Side-chain recognition in a nanobody against a Rothia DUF7710 protein

The target was the DUF7710 domain-containing protein from Rothia, possibly one domain of it: MDELYIWVVQGSSASFPSAIFSSREKAVRWIEKYKISGILSKYPLDISIYDWAITQGLFKPKRDDQKTPGFIQSFSTVHIEDSQYVDGVEEG

The starting nanobody, numbered sequentially rather than by an antibody scheme, was: QVQLVETGGGLVQPGGSLRLSCTASGFTFSKYWVTWYRQAPGKQRELVAVISRKGSYTNYTDSVRGRFTISRDNTKNMVYLQMNSLKPEDTAVYYCNVHHLSSWGQGTQVTVSS

A model of the two together, with the target as the first chain:
């Protein structure tokens, strides 16, 4: 079974995401409807970004500090696919 | 490894100006929205300004609107924060960052005092 993904929208000035969708098309429709400016990101479902990056070969924890709860709970990576929107239009 | 480098801070009198610079290595910097943040002693890090990857969208926190200008030069892989009419309240360490990056640079200290 292929990995399932969700689509997360975080506004340009927001501290937190405001919407999560099961498909990119649903997310884009919502972004266009309200003319959202922000980031649309593709996240794997039921796996942390830390674990996902390791299983994808995108990150290998080599130091002990990279295995601590603090590191893991704040982990993210530029390898997360995202799209950027300005006033509901993807900035190409 | 992904790295962020902030430069251009310093000591300035109220009403003065500074220009901060931000660059990154280890990824294509020009593909990302860049945000400047600042952190004063004892306070949480706060958003100051944001710029879209092509520069077509910018936004600012209210306390700096009209005084600070964020810009970018993608040919030089640089993002700038021009700070005019500086006030003591602007004293902080300034950081740049991009979406999905959990590590921070050292920041650059801006001190506004008479």
């Amino acid at each position: 079974m292929d990995e399932l993904y969700i689509w997360v929208v975080q506004g340009s000035s927001a501290s937190f995401p405001s919407a999560i969708f099961s498909s990119r098309e649903k997310a884009v429709r919502w972004i266009e409807k309200y003319k959202i400016s922000g980031i649309l990101s593709k996240y794997p479902l039921d796996i942390s970004i830390y674990d996902w990056a390791i299983t994808q070969g995108l990150f290998k924890p080599k130091r002990d500090d990279q295995k601590t709860p603090g590191f893991i709970q704040s982990f993210s990576t530029v390898h997360i696919e995202d799209s950027q929107y300005v006033d509901g239009v993807e900035e190409g | 490894q992904v790295q962020l480098v902030e430069t251009g801070g310093g000591l300035v009198q109220p009403g003065g100006s500074l220009r901060l610079s931000c660059t990154a290595s280890g990824f294509t910097f020009s593909k990302y929205w860049v945000t400047w943040y600042r952190q004063a002693p004892g306070k949480q890090r706060e958003l100051v300004a944001v710029i879209s990857r092509k520069g077509s969208y910018t936004n600012y926190t209210d306390s700096v609107r009209g005084r600070f200008t964020i810009s970018r030069d993608n040919t030089k892989n640089m993002v700038y924060l021009q700070m005019n009419s500086l006030k003591p309240e602007d004293t902080a360490v300034y950081y740049c960052n991009v979406h999905h990056l959990s590590s921070w640079g050292q920041g650059t200290q801006v001190t506004v005092s008479s």

All structures and binding effects described here were predicted by computer, and none was measured.

The first mutant carried Arg53→Gln in the binder's CDR2, where arginine lay against the target's Gln84 and Glu91 and hydrogen-bonded to the backbone of Glu91 and Gly92. Adding this swap was predicted to make binding weaker. The mutant could not be placed reliably, but the shorter, neutral glutamine probably lacked the reach and charge suited to the target's acidic tail.

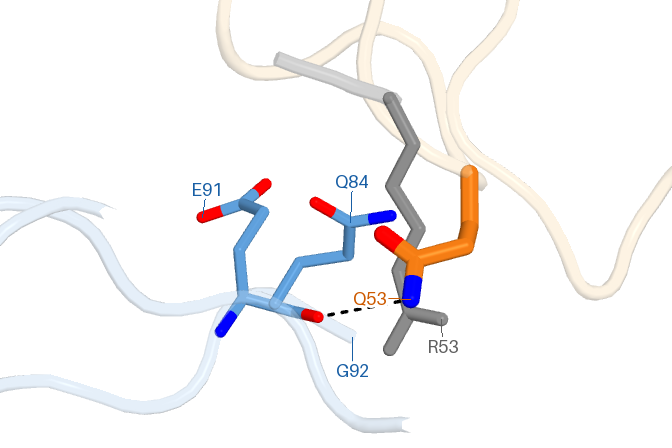
Arg53→Gln near the target's Gln84, Glu91 and Gly92, with the old side chain gray, the new one orange and target residues blue. Only one of the repeated predictions is pictured each time, with dashes for its possible hydrogen bonds; a bond that most other predictions lack is treated as absent in the text.

His100→Asn altered CDR3. The histidine hydrogen-bonded to the target's Ser41, packed against Tyr43, Ile80 and Asp82, and made backbone bonds to Ser76 and Thr77. In the prediction, this mutant bound more loosely. No dependable pose emerged; asparagine can mimic some of histidine's hydrogen bonding, but presumably could not replace the ring's packing.

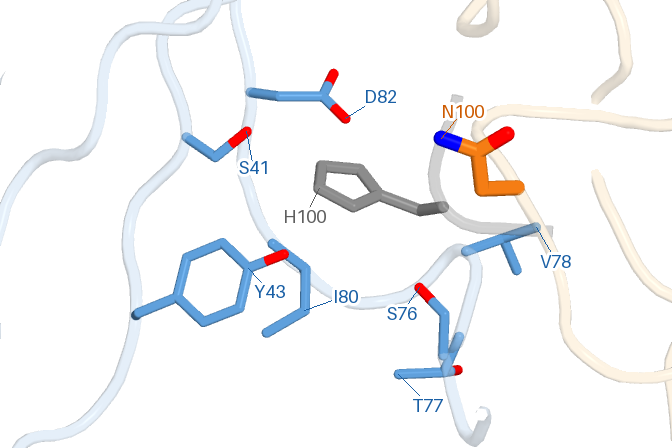
His100→Asn among the target's Ser41, Tyr43, Ile80 and Asp82.

His100→Ile put a branched hydrocarbon in place of the same ring, between the target's Ser41, Tyr43, Ile80 and Asp82. When it was introduced into the parent sequence, modelled binding declined. The pose was again uncertain, though nonpolar bulk would be a poor partner for a hydroxyl and a carboxylate.

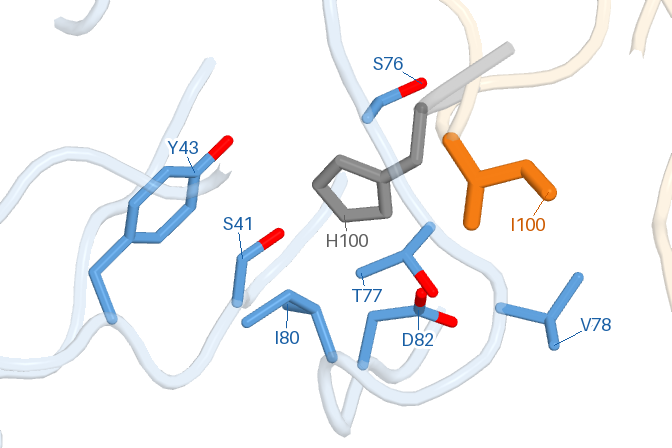
His100→Ile beside the target's Ser41, Tyr43, Ile80 and Asp82.

Trp33→Gln replaced a large CDR1 ring that rested on the target's Ser12, Ser37, Gly38, Ile39 and Gln84. The swap was expected to make binding tighter, and the mutant became the parent sequence. Glutamine still packed against Ser12 and Ile39, and added hydrogen bonds to Gln84 and to both the side chain and backbone of Ser12. This largely polar patch apparently favored an amide that could pair with it over a ring that merely covered it.

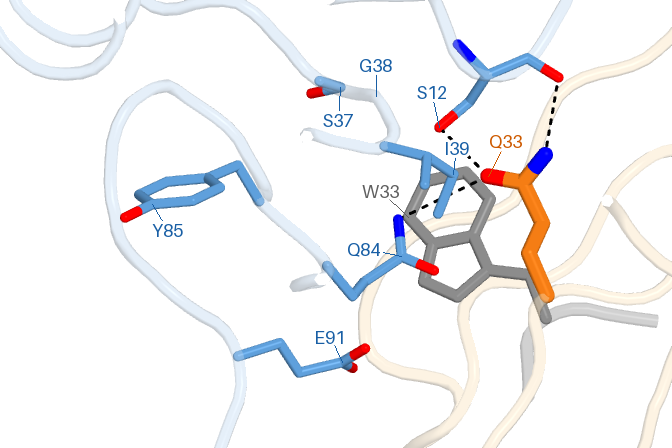
Trp33→Gln with the target's Ser12, Ser37, Gly38, Ile39 and Gln84.

Gly55→Val added a side chain in CDR2, where the glycine backbone hydrogen-bonded to the target's Glu91. The mutant was computed to bind much like the parent sequence and was not kept. Valine preserved the backbone bond, which probably explained the tolerance; new bonds from the binder's Tyr57 and Asn59 to the target's Ser13 brought no evident gain.

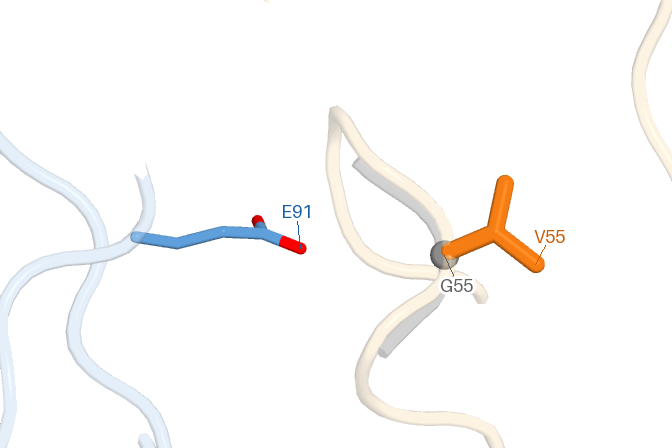
Gly55→Val next to the target's Glu91.

Leu101→Ile reshaped a CDR3 residue that only grazed the target's Ser76. With this swap, predicted binding held steady, and leucine stayed. Isoleucine packed against the target's Val78, but the binder's His99 lost its contacts with the target's Gln10 and Ser41. These and other small shifts may have cancelled out.

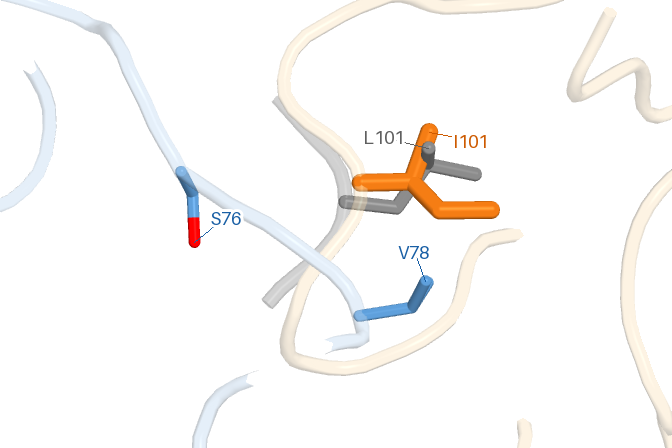
Leu101→Ile near the target's Ser76 and Val78.

Tyr57→Gly removed a CDR2 ring that lay across the target's Ser12, Ser37 and Val86. This was predicted to weaken binding. Glycine hardly reached the target, and the binder's Gln33 lost its bond to the backbone of the target's Ser12. The ring likely supplied contact area and helped hold the neighboring polar contacts in place.

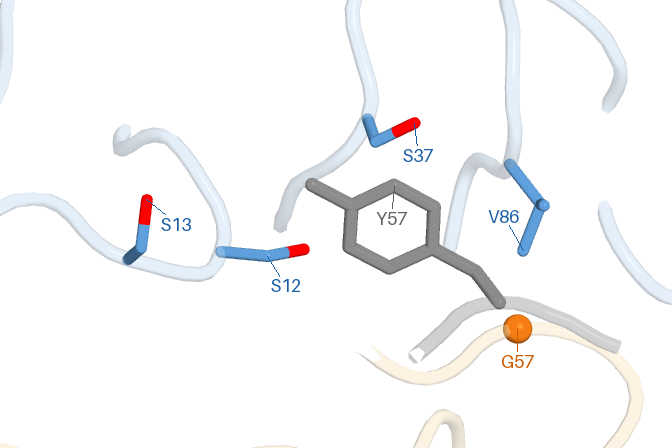
Tyr57→Gly with the target's Ser12, Ser13, Ser37 and Val86.

His100→Ser shortened a side chain that now hydrogen-bonded to the target's Ser41, Tyr43 and Asp82 and packed against Tyr43 and Ile80. The modelled mutant held the target more loosely. Its placement was unresolved, but a lone hydroxyl was probably too small to span those partners.

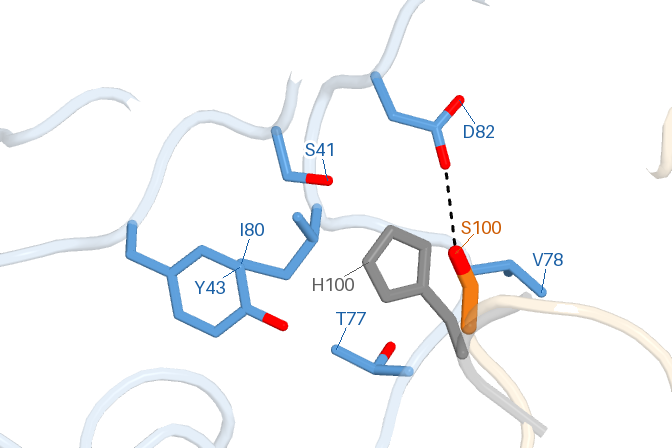
His100→Ser among the target's Ser41, Tyr43, Ile80 and Asp82.

Tyr32→His exchanged rings in CDR1, where tyrosine packed against the target's Val78. When this swap entered the parent sequence, predicted binding improved greatly, and it was carried forward alongside Gln33. Histidine kept the Val78 contact, the binder's Phe27 joined it there, and the binder's Ser102 settled against the target's Phe75. The smaller ring may have allowed a closer fit, although some hydrogen bonds were lost and the contacts did not fully explain so large a gain.

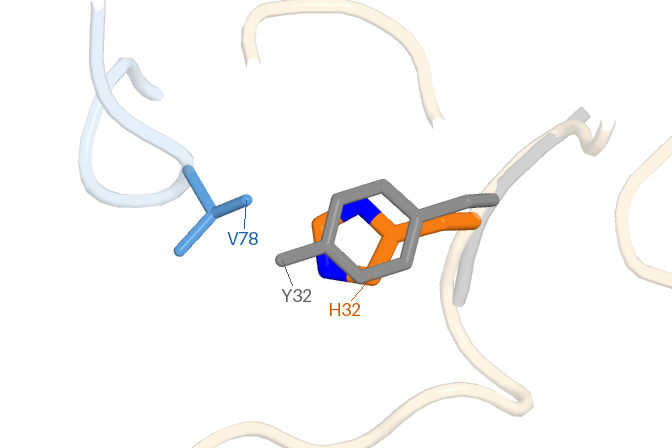
Tyr32→His against the target's Val78.

Gln33→Trp restored the original ring in place of the amide bonded to the target's Ser12 and Gln84. The reversal was expected to make binding much weaker. Tryptophan packed against Ser12, Gly38, Ile39 and Gln84 without hydrogen-bonding to them, and the binder's His100 lost its bond to the target's Asp82. The amide's polar pairing thus seemed to matter with either histidine or tyrosine at binder position 32.

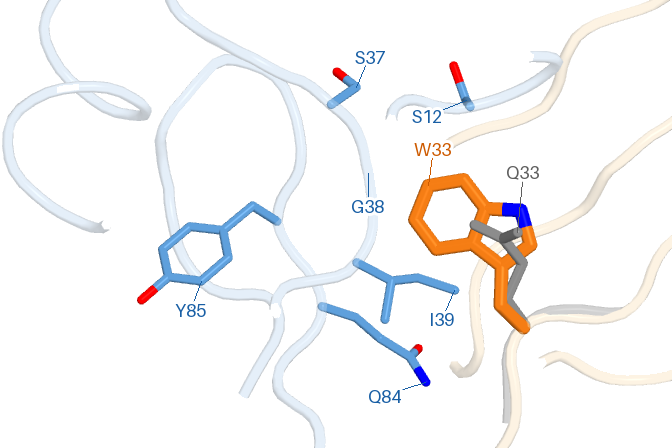
Gln33→Trp with the target's Ser12, Gly38, Ile39 and Gln84.

His100→Phe substituted a nonpolar ring for the one that bonded to the target's Ser41 and Asp82 and packed against Tyr43 and Ile80. This mutant was computed to bind far more loosely. Phenylalanine lost those contacts and lay instead on the target's Thr77 and Val78, while the binder's Phe27 and His32 lost their hold on Val78. Taken with the asparagine, isoleucine and serine mutants, this suggested that the site needed a compact ring and hydrogen-bonding atoms together.

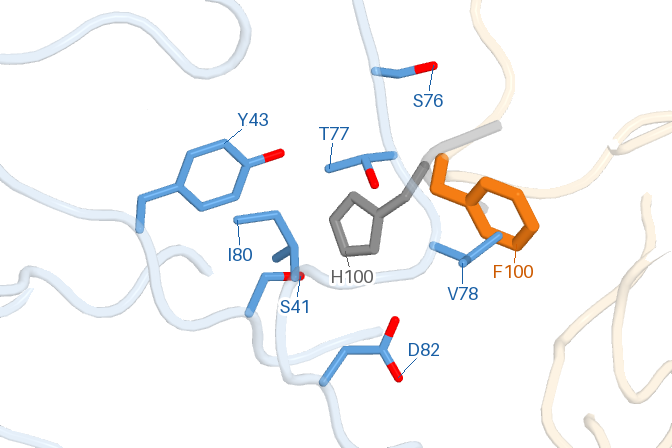
His100→Phe with the target's Ser41, Tyr43, Thr77, Val78 and Asp82.

Ser102→Asn changed a CDR3 residue that touched the target's Phe75 and Ser76 and bonded to the Ser76 backbone. Modelled binding stayed about level, so serine was retained. Asparagine bonded to the backbone of the target's Ser74 and, through its own backbone, to Ser76, apparently an even trade.

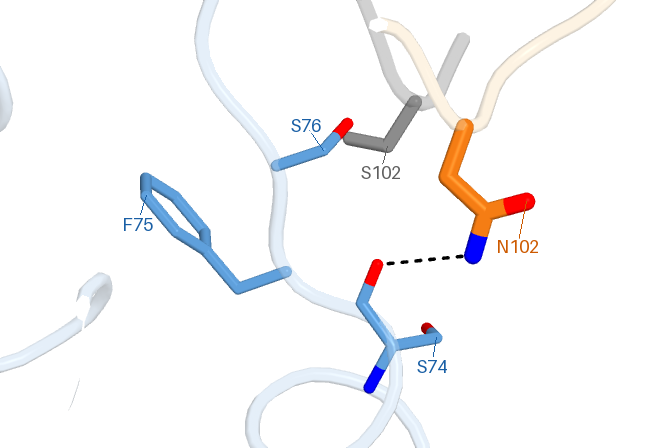
Ser102→Asn beside the target's Ser74, Phe75 and Ser76.

Gln33→Arg brought length and charge to the position that bridged the target's Ser12 and Gln84 and packed on Ile39. It was predicted to make binding far weaker. No trustworthy pose was obtained. Like tryptophan, arginine is larger than glutamine and has no side-chain acceptor, so it probably could not reproduce the amide's fit.

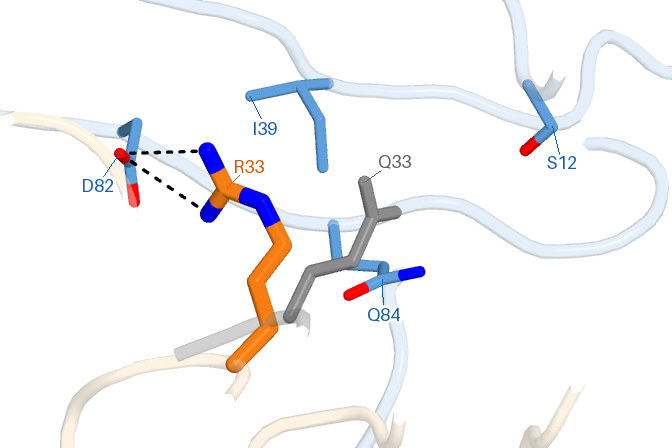
Gln33→Arg near the target's Ser12, Ile39, Asp82 and Gln84.

Ser56→His enlarged a CDR2 residue that bonded to the target's Glu91 through both backbone and side chain. In the prediction, the mutant bound about as well as the parent sequence, which was left unchanged. Histidine kept both bonds and added packing on Glu91, suggesting that the bonds counted for more than side-chain size.

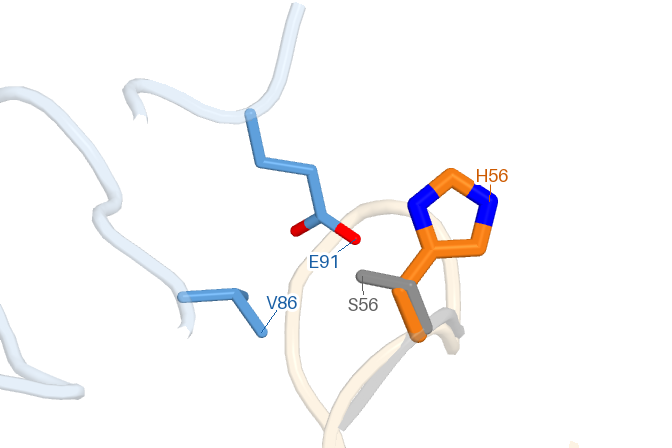
Ser56→His near the target's Val86 and Glu91.

Arg53→Gly removed a side chain that by now formed a salt bridge with the target's Asp82 and packed along Ser83 and Gln84. With this swap, computed binding declined. Only a backbone bond to the target's Glu91 survived, and the binder's His100 no longer packed on Asp82. As with the glutamine mutant, losing a long, positive side chain beside an acidic surface was the likely cause.

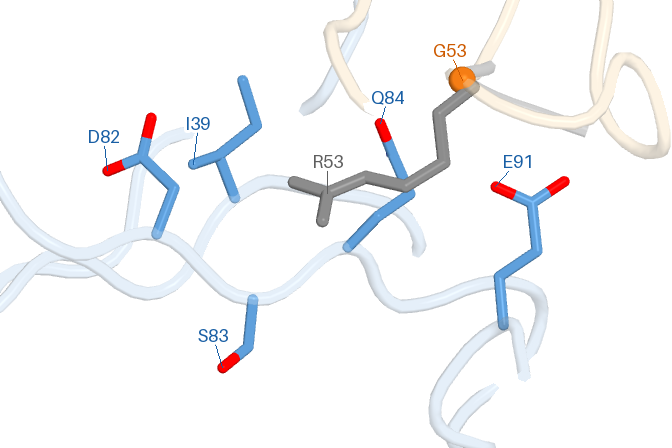
Arg53→Gly with the target's Asp82, Ser83, Gln84 and Glu91.

Ser52→Gly took away a CDR2 hydroxyl that bonded to the target's Glu91, on a residue that also touched Gln84. The swap was expected to make binding much weaker. Glycine merely brushed the target's Gly92, and the binder's Gln33 lost its hydrogen bonds and packing with the target's Ser12. The small serine probably anchored the loop and kept the wider interface in register.

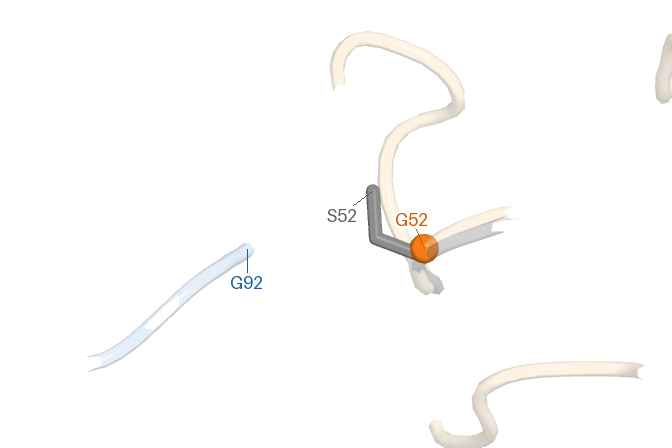
Ser52→Gly near the target's Gly92, with the old binder laid onto the new pose.

The best design carried Trp33→Gln + Tyr32→His and was predicted to bind far better than the starting nanobody, with moderate confidence in its modelled interface.

Its sequence was: QVQLVETGGGLVQPGGSLRLSCTASGFTFSKHQVTWYRQAPGKQRELVAVISRKGSYTNYTDSVRGRFTISRDNTKNMVYLQMNSLKPEDTAVYYCNVHHLSSWGQGTQVTVSS

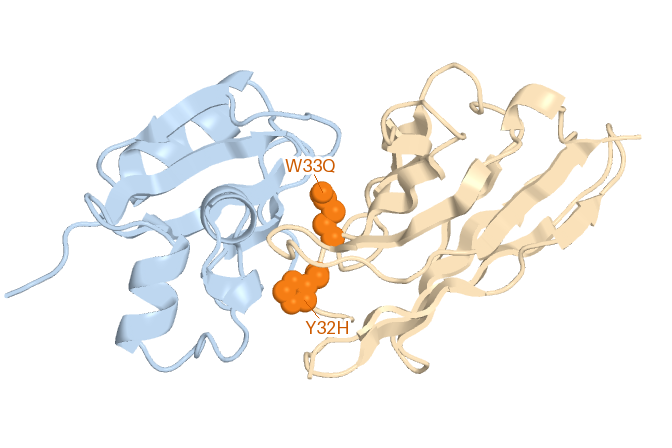
The final complex, with the target pale blue, the binder pale orange and the side chains that differ from the start as orange spheres.

Overall, the predictions favored polar side chains of closely matched size. In the binder's CDR1, they preferred histidine to tyrosine at position 32, against the target's Val78, and glutamine at 33, bridging the target's Ser12 and Gln84. In CDR2, they favored a serine hydroxyl at 52 for the target's Glu91, a long positive side chain at 53 near Asp82, and a tyrosine ring at 57 over Ser12, Ser37 and Val86. In CDR3, they favored histidine at 100, bonding to the target's Ser41 and Asp82 while packing on Tyr43 and Ile80. Binder positions 55, 56, 101 and 102 each tolerated the one alternative tried. The changes to avoid, on these predictions, were tryptophan or arginine at 33, glycine at 52, 53 or 57, glutamine at 53, and either smaller polar or purely nonpolar side chains at 100.